# Substitutions in a nanobody against a bacterial HTH hxlR-type domain-containing protein

Target sequence: MQTNTDTERASCIVERTLDVIGGRWKVLILRELFQGVKRFNELQRALKGITQKMLTQQLREMESHGIVHREIYLQVPPKVEYSLTPLGESLKPIIDAMHEWGVKYLNQNN

Starting nanobody, numbered sequentially along the chain: DVQLVESGGGLVQPGGSLRLSCAASESIFSWFIMAWYRQGPGEQRELVAVINEDGNTAYADSVKGRFTISRDNAKNMVYLLMSNLRPEDTAVYYCNRYPPAPWGQGTQVTVSS

Structure prediction before any mutation:
Amino acid sequence: MQTNTDTERASCIVERTLDVIGGRWKVLILRELFQGVKRFNELQRALKGITQKMLTQQLREMESHGIVHREIYLQVPPKVEYSLTPLGESLKPIIDAMHEWGVKYLNQNN
Amino acid sequence: DVQLVESGGGLVQPGGSLRLSCAASESIFSWFIMAWYRQGPGEQRELVAVINEDGNTAYADSVKGRFTISRDNAKNMVYLLMSNLRPEDTAVYYCNRYPPAPWGQGTQVTVSS
Repeated sequence: MQTNTDTERASCIVERTLDVIGGRWKVLILRELFQGVKRFNELQRALKGITQKMLTQQLREMESHGIVHREIYLQVPPKVEYSLTPLGESLKPIIDAMHEWGVKYLNQNN
Repeated sequence: DVQLVESGGGLVQPGGSLRLSCAASESIFSWFIMAWYRQGPGEQRELVAVINEDGNTAYADSVKGRFTISRDNAKNMVYLLMSNLRPEDTAVYYCNRYPPAPWGQGTQVTVSS
């Protein structure tokens, strides 16, 4: 165990990215929101198997990270829409790269 | 699971006031838009008031100026102060949130002379 070289361990900025997009659901939510503005029920239907509680938690976290915007049209009845912020939109090349890598990875075992 | 418990209903004369309360068993209560609904005999449930996380409100025209929705995020409570009550306000009152939770039992408000 090495105690003498904290500077030799690379600061992993990728871990900071994972703090923002980590887990299964956030990547899938991003892919839905790249298509455009969505309402809660549209996201829930697109993400098969996600519970309302889980989707709520994911959206709240993505909002707090500044990558999702929740727009509330306060009226009777209310309309609530979710979209990507400019920061959220900037993740598209990363998500696309993950997709391309995954396709190649899966094809190698065939 | 979220549970919503309404209380504070009762019998009141026209022109009177009541304050309804809604307790939510929700750890992230402050994130939700909260709302009050009512359902009169033989009628569909109708939305009467909404409040967002910032405390901004909107009201159905039938209650505007007479009802006030408020929330206490520290206590996970939503309130409906009803003033200048009329017989047509007679209904079972329910709270809920967006996205919707299972409905509670509601609280009966009866406005009658």

All structures and binding effects described here are computed, not measured.

## Round 1: asparagine 52 to histidine, proline 100 to asparagine

In the starting nanobody, the first incumbent, Asn52 in CDR2 rests against target Leu74, and Pro100 in CDR3 makes a backbone hydrogen bond to target Gln52. Given both substitutions, predicted binding drops. The variant cannot be placed confidently, so contacts offer no explanation, and the incumbent stays.

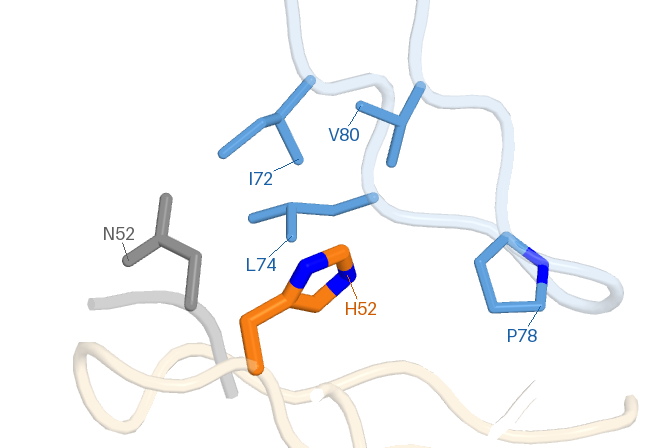
Asparagine 52 (gray) to histidine (orange), with target Ile72, Leu74, Pro78 and Val80 (blue). Only one of the repeated predictions is pictured each time, with dashes for its possible hydrogen bonds; only those that persist from model to model count as bonds in the text.

## Round 2: glutamate 53 to phenylalanine, asparagine 56 to tyrosine

In CDR2, Glu53 forms a salt bridge with target Arg70, while Asn56 grazes target Leu74. For this variant, the modelled interface binds about as well, and the pair is not kept.

Phe53 and Tyr56 only brush those same partners. Binder Ile33 gains packing against target Leu74, while binder Pro99 loses target Phe40. The salt bridge seems either dispensable or compensated for.

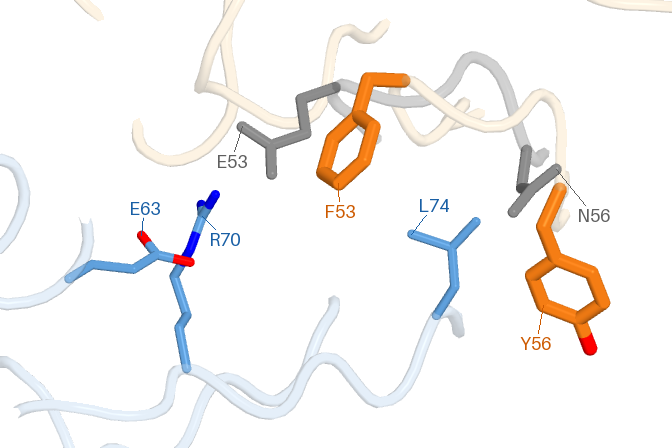
Glutamate 53 to phenylalanine and asparagine 56 to tyrosine, with target Glu63, Arg70 and Leu74.

## Round 3: tyrosine 59 to methionine

Tyr59 in CDR2 makes only glancing contact with target Val76. The methionine variant is predicted to bind worse and is discarded. It has no reliable placement, and so faint an original contact does not explain the loss.

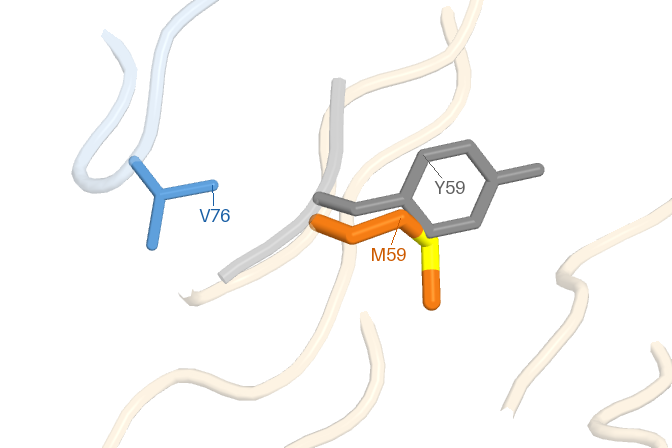
Tyrosine 59 to methionine, with target Val76.

## Round 4: tyrosine 59 to valine, arginine 97 to valine

Binder Tyr59 skims target Val76, and Arg97 in CDR3 hydrogen-bonds to target Gln52. The model reports essentially unaltered binding, so the incumbent stands.

Each valine just reaches its predecessor's partner. In CDR1, Phe29 gains a backbone hydrogen bond to target Arg60, Phe32 packs against that arginine, and Trp31 trades target Thr56 for Gln52. These adjustments may offset the lost bond.

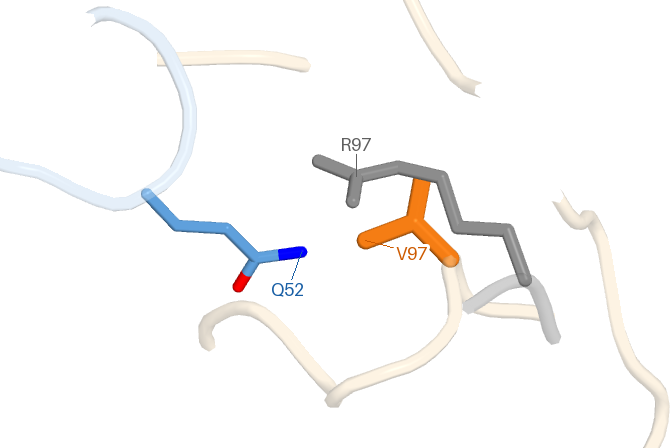
Arginine 97 to valine, with target Gln52.

## Round 5: tyrosine 98 to alanine

Tyr98 in CDR3 lies against target Val80. In this model, alanine leaves the nanobody no better or worse at binding, and it is not adopted. Ala98 has no lasting contact, and framework Leu47 loses its packing with target Pro77. The aromatic ring apparently contributes little overall.

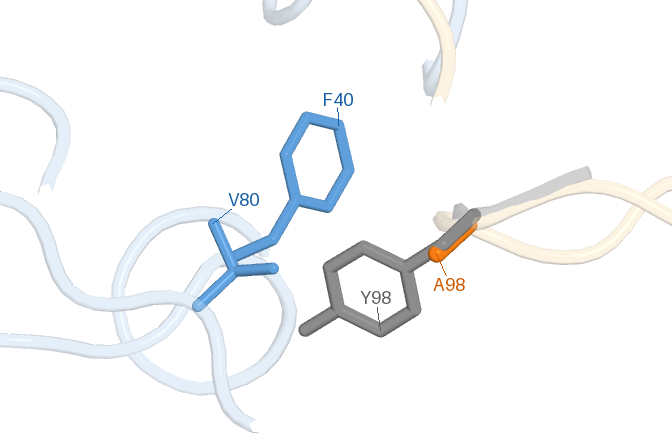
Tyrosine 98 to alanine, with target Phe40 and Val80.

## Round 6: isoleucine 33 to tryptophan, glutamate 53 to arginine

Ile33 in CDR1 sits against target Ile72 and Pro78, and binder Glu53 pairs with target Arg70. With both substitutions in place, the nanobody is predicted to underperform the incumbent by far, and both are dropped.

No dependable complex emerges. Tryptophan may crowd a space that fits isoleucine, and arginine may repel target Arg70, but their effects cannot be separated.

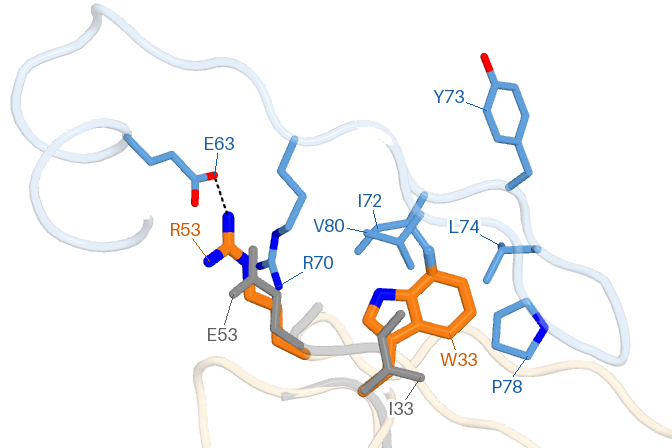
Isoleucine 33 to tryptophan and glutamate 53 to arginine, with target residues including Arg70, Ile72 and Pro78.

## Round 7: phenylalanine 32 to tyrosine, threonine 57 to isoleucine

Phe32 in CDR1 leans on target Thr56, and Thr57 in CDR2 brushes target Leu74. Computed binding falls with this pair, leaving the incumbent in place. The variant's position on the target is too uncertain to implicate either substitution.

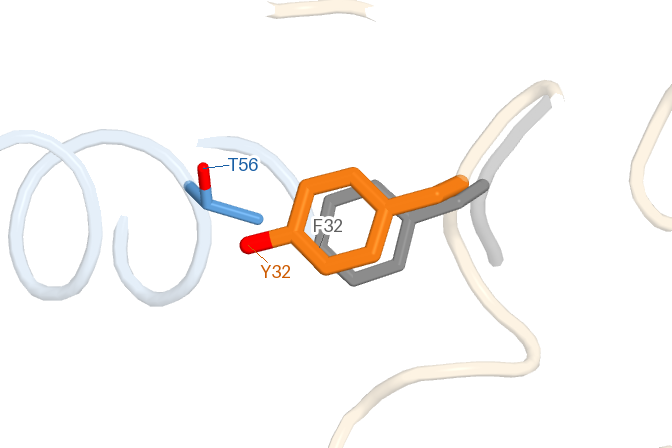
Phenylalanine 32 to tyrosine, with target Thr56.

## Round 8: aspartate 54 to glycine

Asp54 in CDR2 has no consistent contact with the target. For the glycine variant, the interface is predicted to bind better, and this design becomes the incumbent.

Gly54 has no regular partner either, so direct contacts do not explain the gain. Glycine permits backbone angles that other residues disfavor and may relax the loop; removing a charge could also matter.

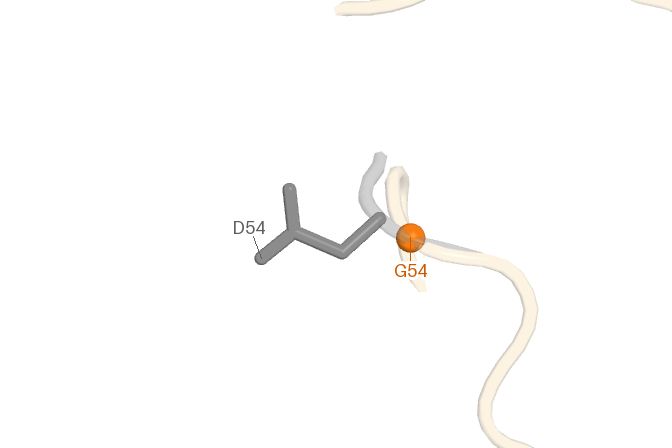
Aspartate 54 to glycine, with no target residue near enough to draw.

## Round 9: phenylalanine 32 to tyrosine

Binder Phe32 still rests on target Thr56. The tyrosine variant is expected to bind about as well and is not kept. Tyr32 preserves the packing, so the added hydroxyl seems tolerated. This casts suspicion on Ile57 in round 7, although the background has since changed.

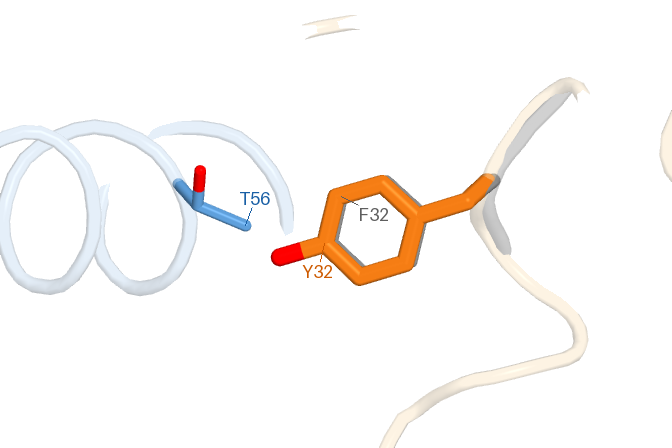
Phenylalanine 32 to tyrosine, beside target Thr56.

## Round 10: isoleucine 33 to tyrosine, asparagine 56 to tyrosine

In the incumbent, Ile33 packs against target Ile72, and Asn56 skims target Leu74. The model reports severely impaired binding, and the pair is rejected.

The binding arrangement is unresolved. Since Tyr56 was tolerated within round 2's pair, and both variants with an aromatic residue at 33 fare badly, crowding at 33 is the likelier cause.

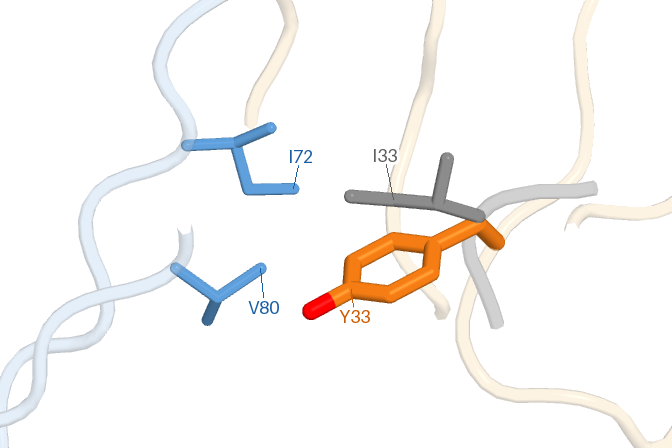
Isoleucine 33 to tyrosine, with target Ile72 and Val80.

## Round 11: asparagine 56 to aspartate

Binder Asn56 lies at the fringe of target Leu74. In this model, aspartate appears to leave binding much as it was, and the incumbent remains. Asp56 keeps the same faint contact, suggesting a peripheral position with little sensitivity to negative charge.

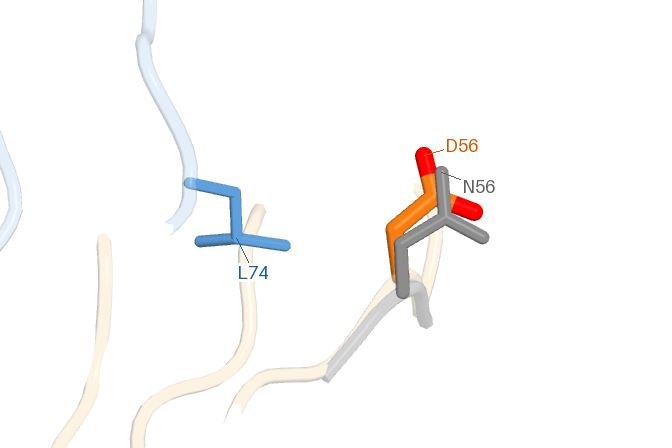
Asparagine 56 to aspartate, with target Leu74.

## Round 12: threonine 57 to phenylalanine, alanine 58 to phenylalanine

In CDR2, Thr57 grazes target Leu74, while Ala58 nestles against target Leu74 and Gln75. With both phenylalanines in place, predicted binding falls far short of the incumbent's, and neither is retained.

Phe57 remains marginal. Phe58 extends its packing to target Val76, but binder Leu47 loses target Pro77. The added bulk may change how this target loop sits on the nanobody.

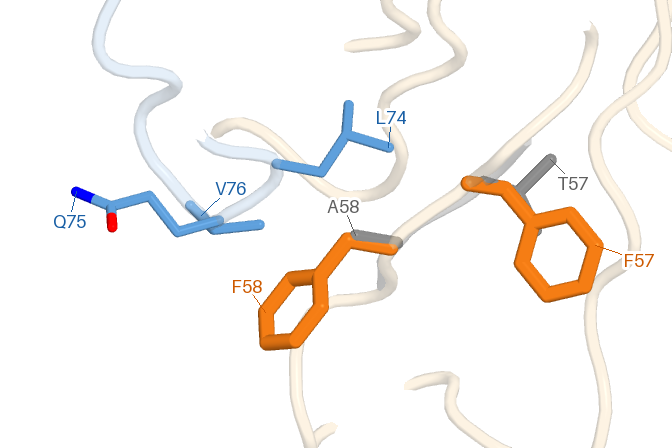
Threonine 57 and alanine 58 to phenylalanine, with target Leu74, Gln75 and Val76.

## Round 13: arginine 97 to threonine

Binder Arg97 hydrogen-bonds to target Gln52. Given threonine, predicted binding drops steeply, so arginine stays.

Thr97 scarcely reaches Gln52. Binder Pro99 exchanges packing with that glutamine for a backbone hydrogen bond, binder Ile28 loses target Arg60, and binder Ile33 and Tyr98 gain target Pro78 and Pro77, respectively. Losing arginine's bond cannot be the whole explanation, because valine was tolerated in round 4. The CDR1 contacts gained in that variant may account for the difference.

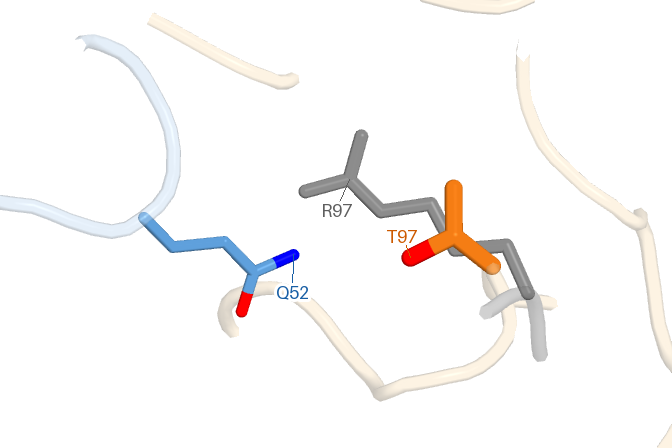
Arginine 97 to threonine, with target Gln52.

## Round 14: phenylalanine 32 to tyrosine, alanine 58 to proline

Binder Phe32 meets target Thr56, and binder Ala58 meets target Leu74 and Gln75. For this variant, the modelled interface binds far worse, and the incumbent holds.

Tyr32 now only brushes its partner, while Pro58 adds target Val76. Because Tyr32 alone was neutral, proline is the main suspect, perhaps because it restricts the backbone and removes an amide hydrogen.

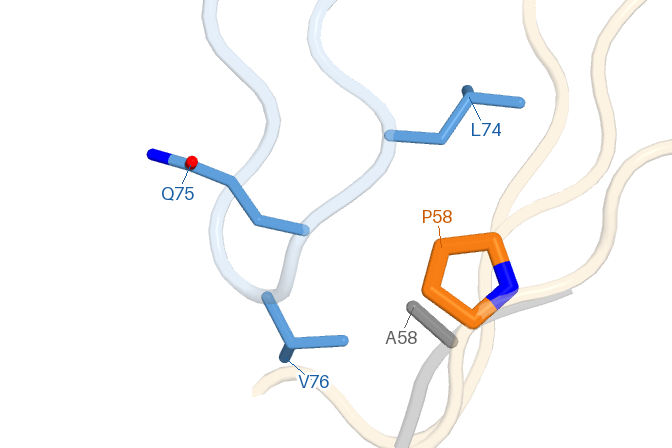
Alanine 58 to proline, with target Leu74, Gln75 and Val76.

## Round 15: asparagine 52 to threonine, tyrosine 98 to aspartate

In the incumbent, Asn52 rests on target Leu74, and Tyr98 no longer has a steady partner. The double variant is predicted to bind better and becomes the incumbent.

Thr52 keeps the Leu74 contact, and Asp98 lightly touches target Val80. Threonine's methyl group may suit the leucine, while aspartate may suit a position with little packing to do. Neither can be credited alone.

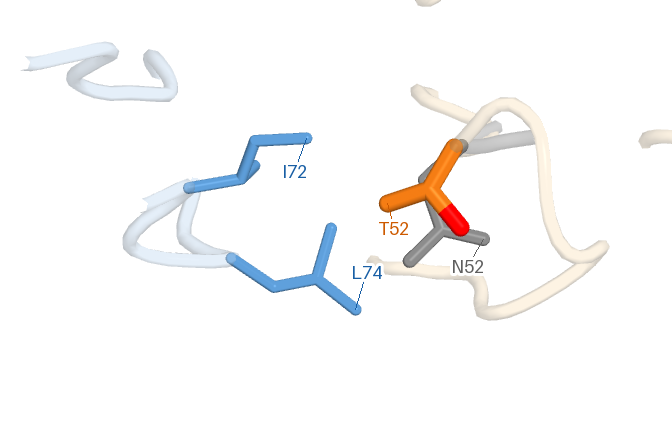
Asparagine 52 to threonine, with target Ile72 and Leu74.

## Round 16: tyrosine 59 to phenylalanine

Binder Tyr59 just reaches target Val76. The model reports little change in binding, and tyrosine is retained. Phe59 makes the same slight contact, so the hydroxyl seems unnecessary.

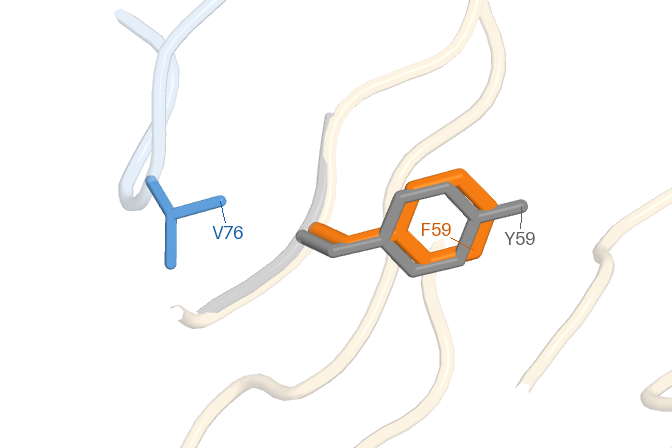
Tyrosine 59 to phenylalanine, with target Val76.

## Round 17: aspartate 98 to tryptophan

Asp98 in CDR3 grazes target Val80. In this model, tryptophan leaves the nanobody far worse at binding and is rejected.

Trp98 packs against target Pro77 and Pro78, and binder Leu47 regains Pro77. These added contacts do not explain the loss, though the large indole might push CDR3 or the target loop into a less favorable shape.

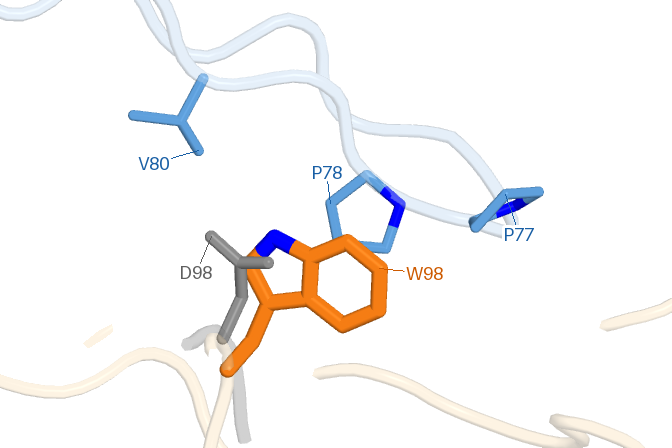
Aspartate 98 to tryptophan, with target Pro77, Pro78 and Val80.

## Round 18: isoleucine 28 to asparagine, tryptophan 31 to tyrosine

In CDR1, Ile28 lies against target Arg60. Nearby Trp31 packs against target Thr56, Arg60 and Arg70, hydrogen-bonds to target Glu63, and makes a backbone hydrogen bond to Arg70. With both substitutions in place, the nanobody is predicted to underperform the incumbent, which stays.

Asn28 hydrogen-bonds to Arg60, while Tyr31 preserves tryptophan's interactions and adds packing against Glu63. Reduced nonpolar surface at either position may explain the decline.

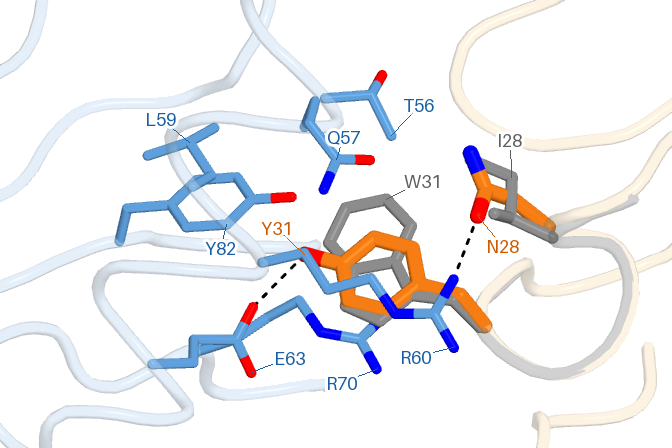
Isoleucine 28 to asparagine and tryptophan 31 to tyrosine, with target residues including Thr56, Arg60, Glu63 and Arg70.

## The resulting design

The best design is that of round 15, combining asparagine 52 to threonine, aspartate 54 to glycine and tyrosine 98 to aspartate. It is predicted to bind far better than the starting nanobody, with moderate confidence in the modelled interface.

Final sequence: DVQLVESGGGLVQPGGSLRLSCAASESIFSWFIMAWYRQGPGEQRELVAVITEGGNTAYADSVKGRFTISRDNAKNMVYLLMSNLRPEDTAVYYCNRDPPAPWGQGTQVTVSS

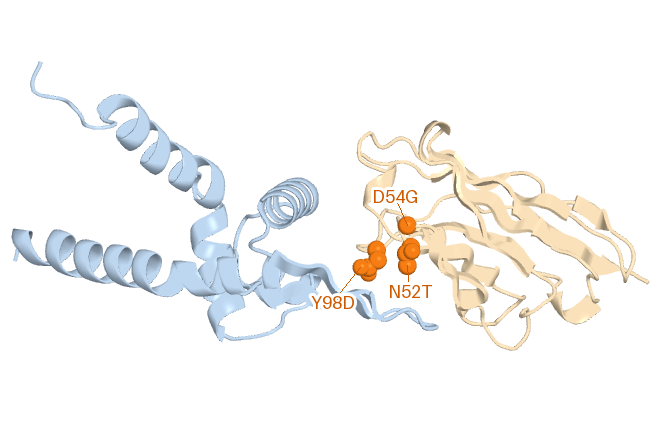
The final complex, with the target pale blue, the nanobody pale orange and the substituted side chains as orange spheres.

## What this target wants from a binder

The predictions favor a largely nonpolar CDR1, with Ile28, Trp31 and Phe32 against the target's helical surface around Thr56 and Arg60, and Trp31 also bonding to target Glu63 and Arg70. Position 32 accepts tyrosine. The target stretch from Ile72 to Pro78 is best met by small or medium side chains: binder Ile33, Leu47, Val50, Thr52 and Ala58.

In CDR3, Pro99 packs against target Phe40 and Gln52, while Arg97 and the Pro100 backbone hydrogen-bond to Gln52, making arginine the safer choice at 97. Binder Glu53 complements target Arg70, though that bridge may not be essential. Away from close packing, the predictions favor Gly54 and, together with Thr52, Asp98.

They disfavor methionine at 59, threonine at 97 and tryptophan at 98. On the weaker evidence of paired substitutions, they also disfavor aromatics at 33, arginine at 53, bulk at 57 and 58, and proline at 58. Above all, they give no support to enlarging side chains simply to touch more of the target's Leu74 to Pro78 loop.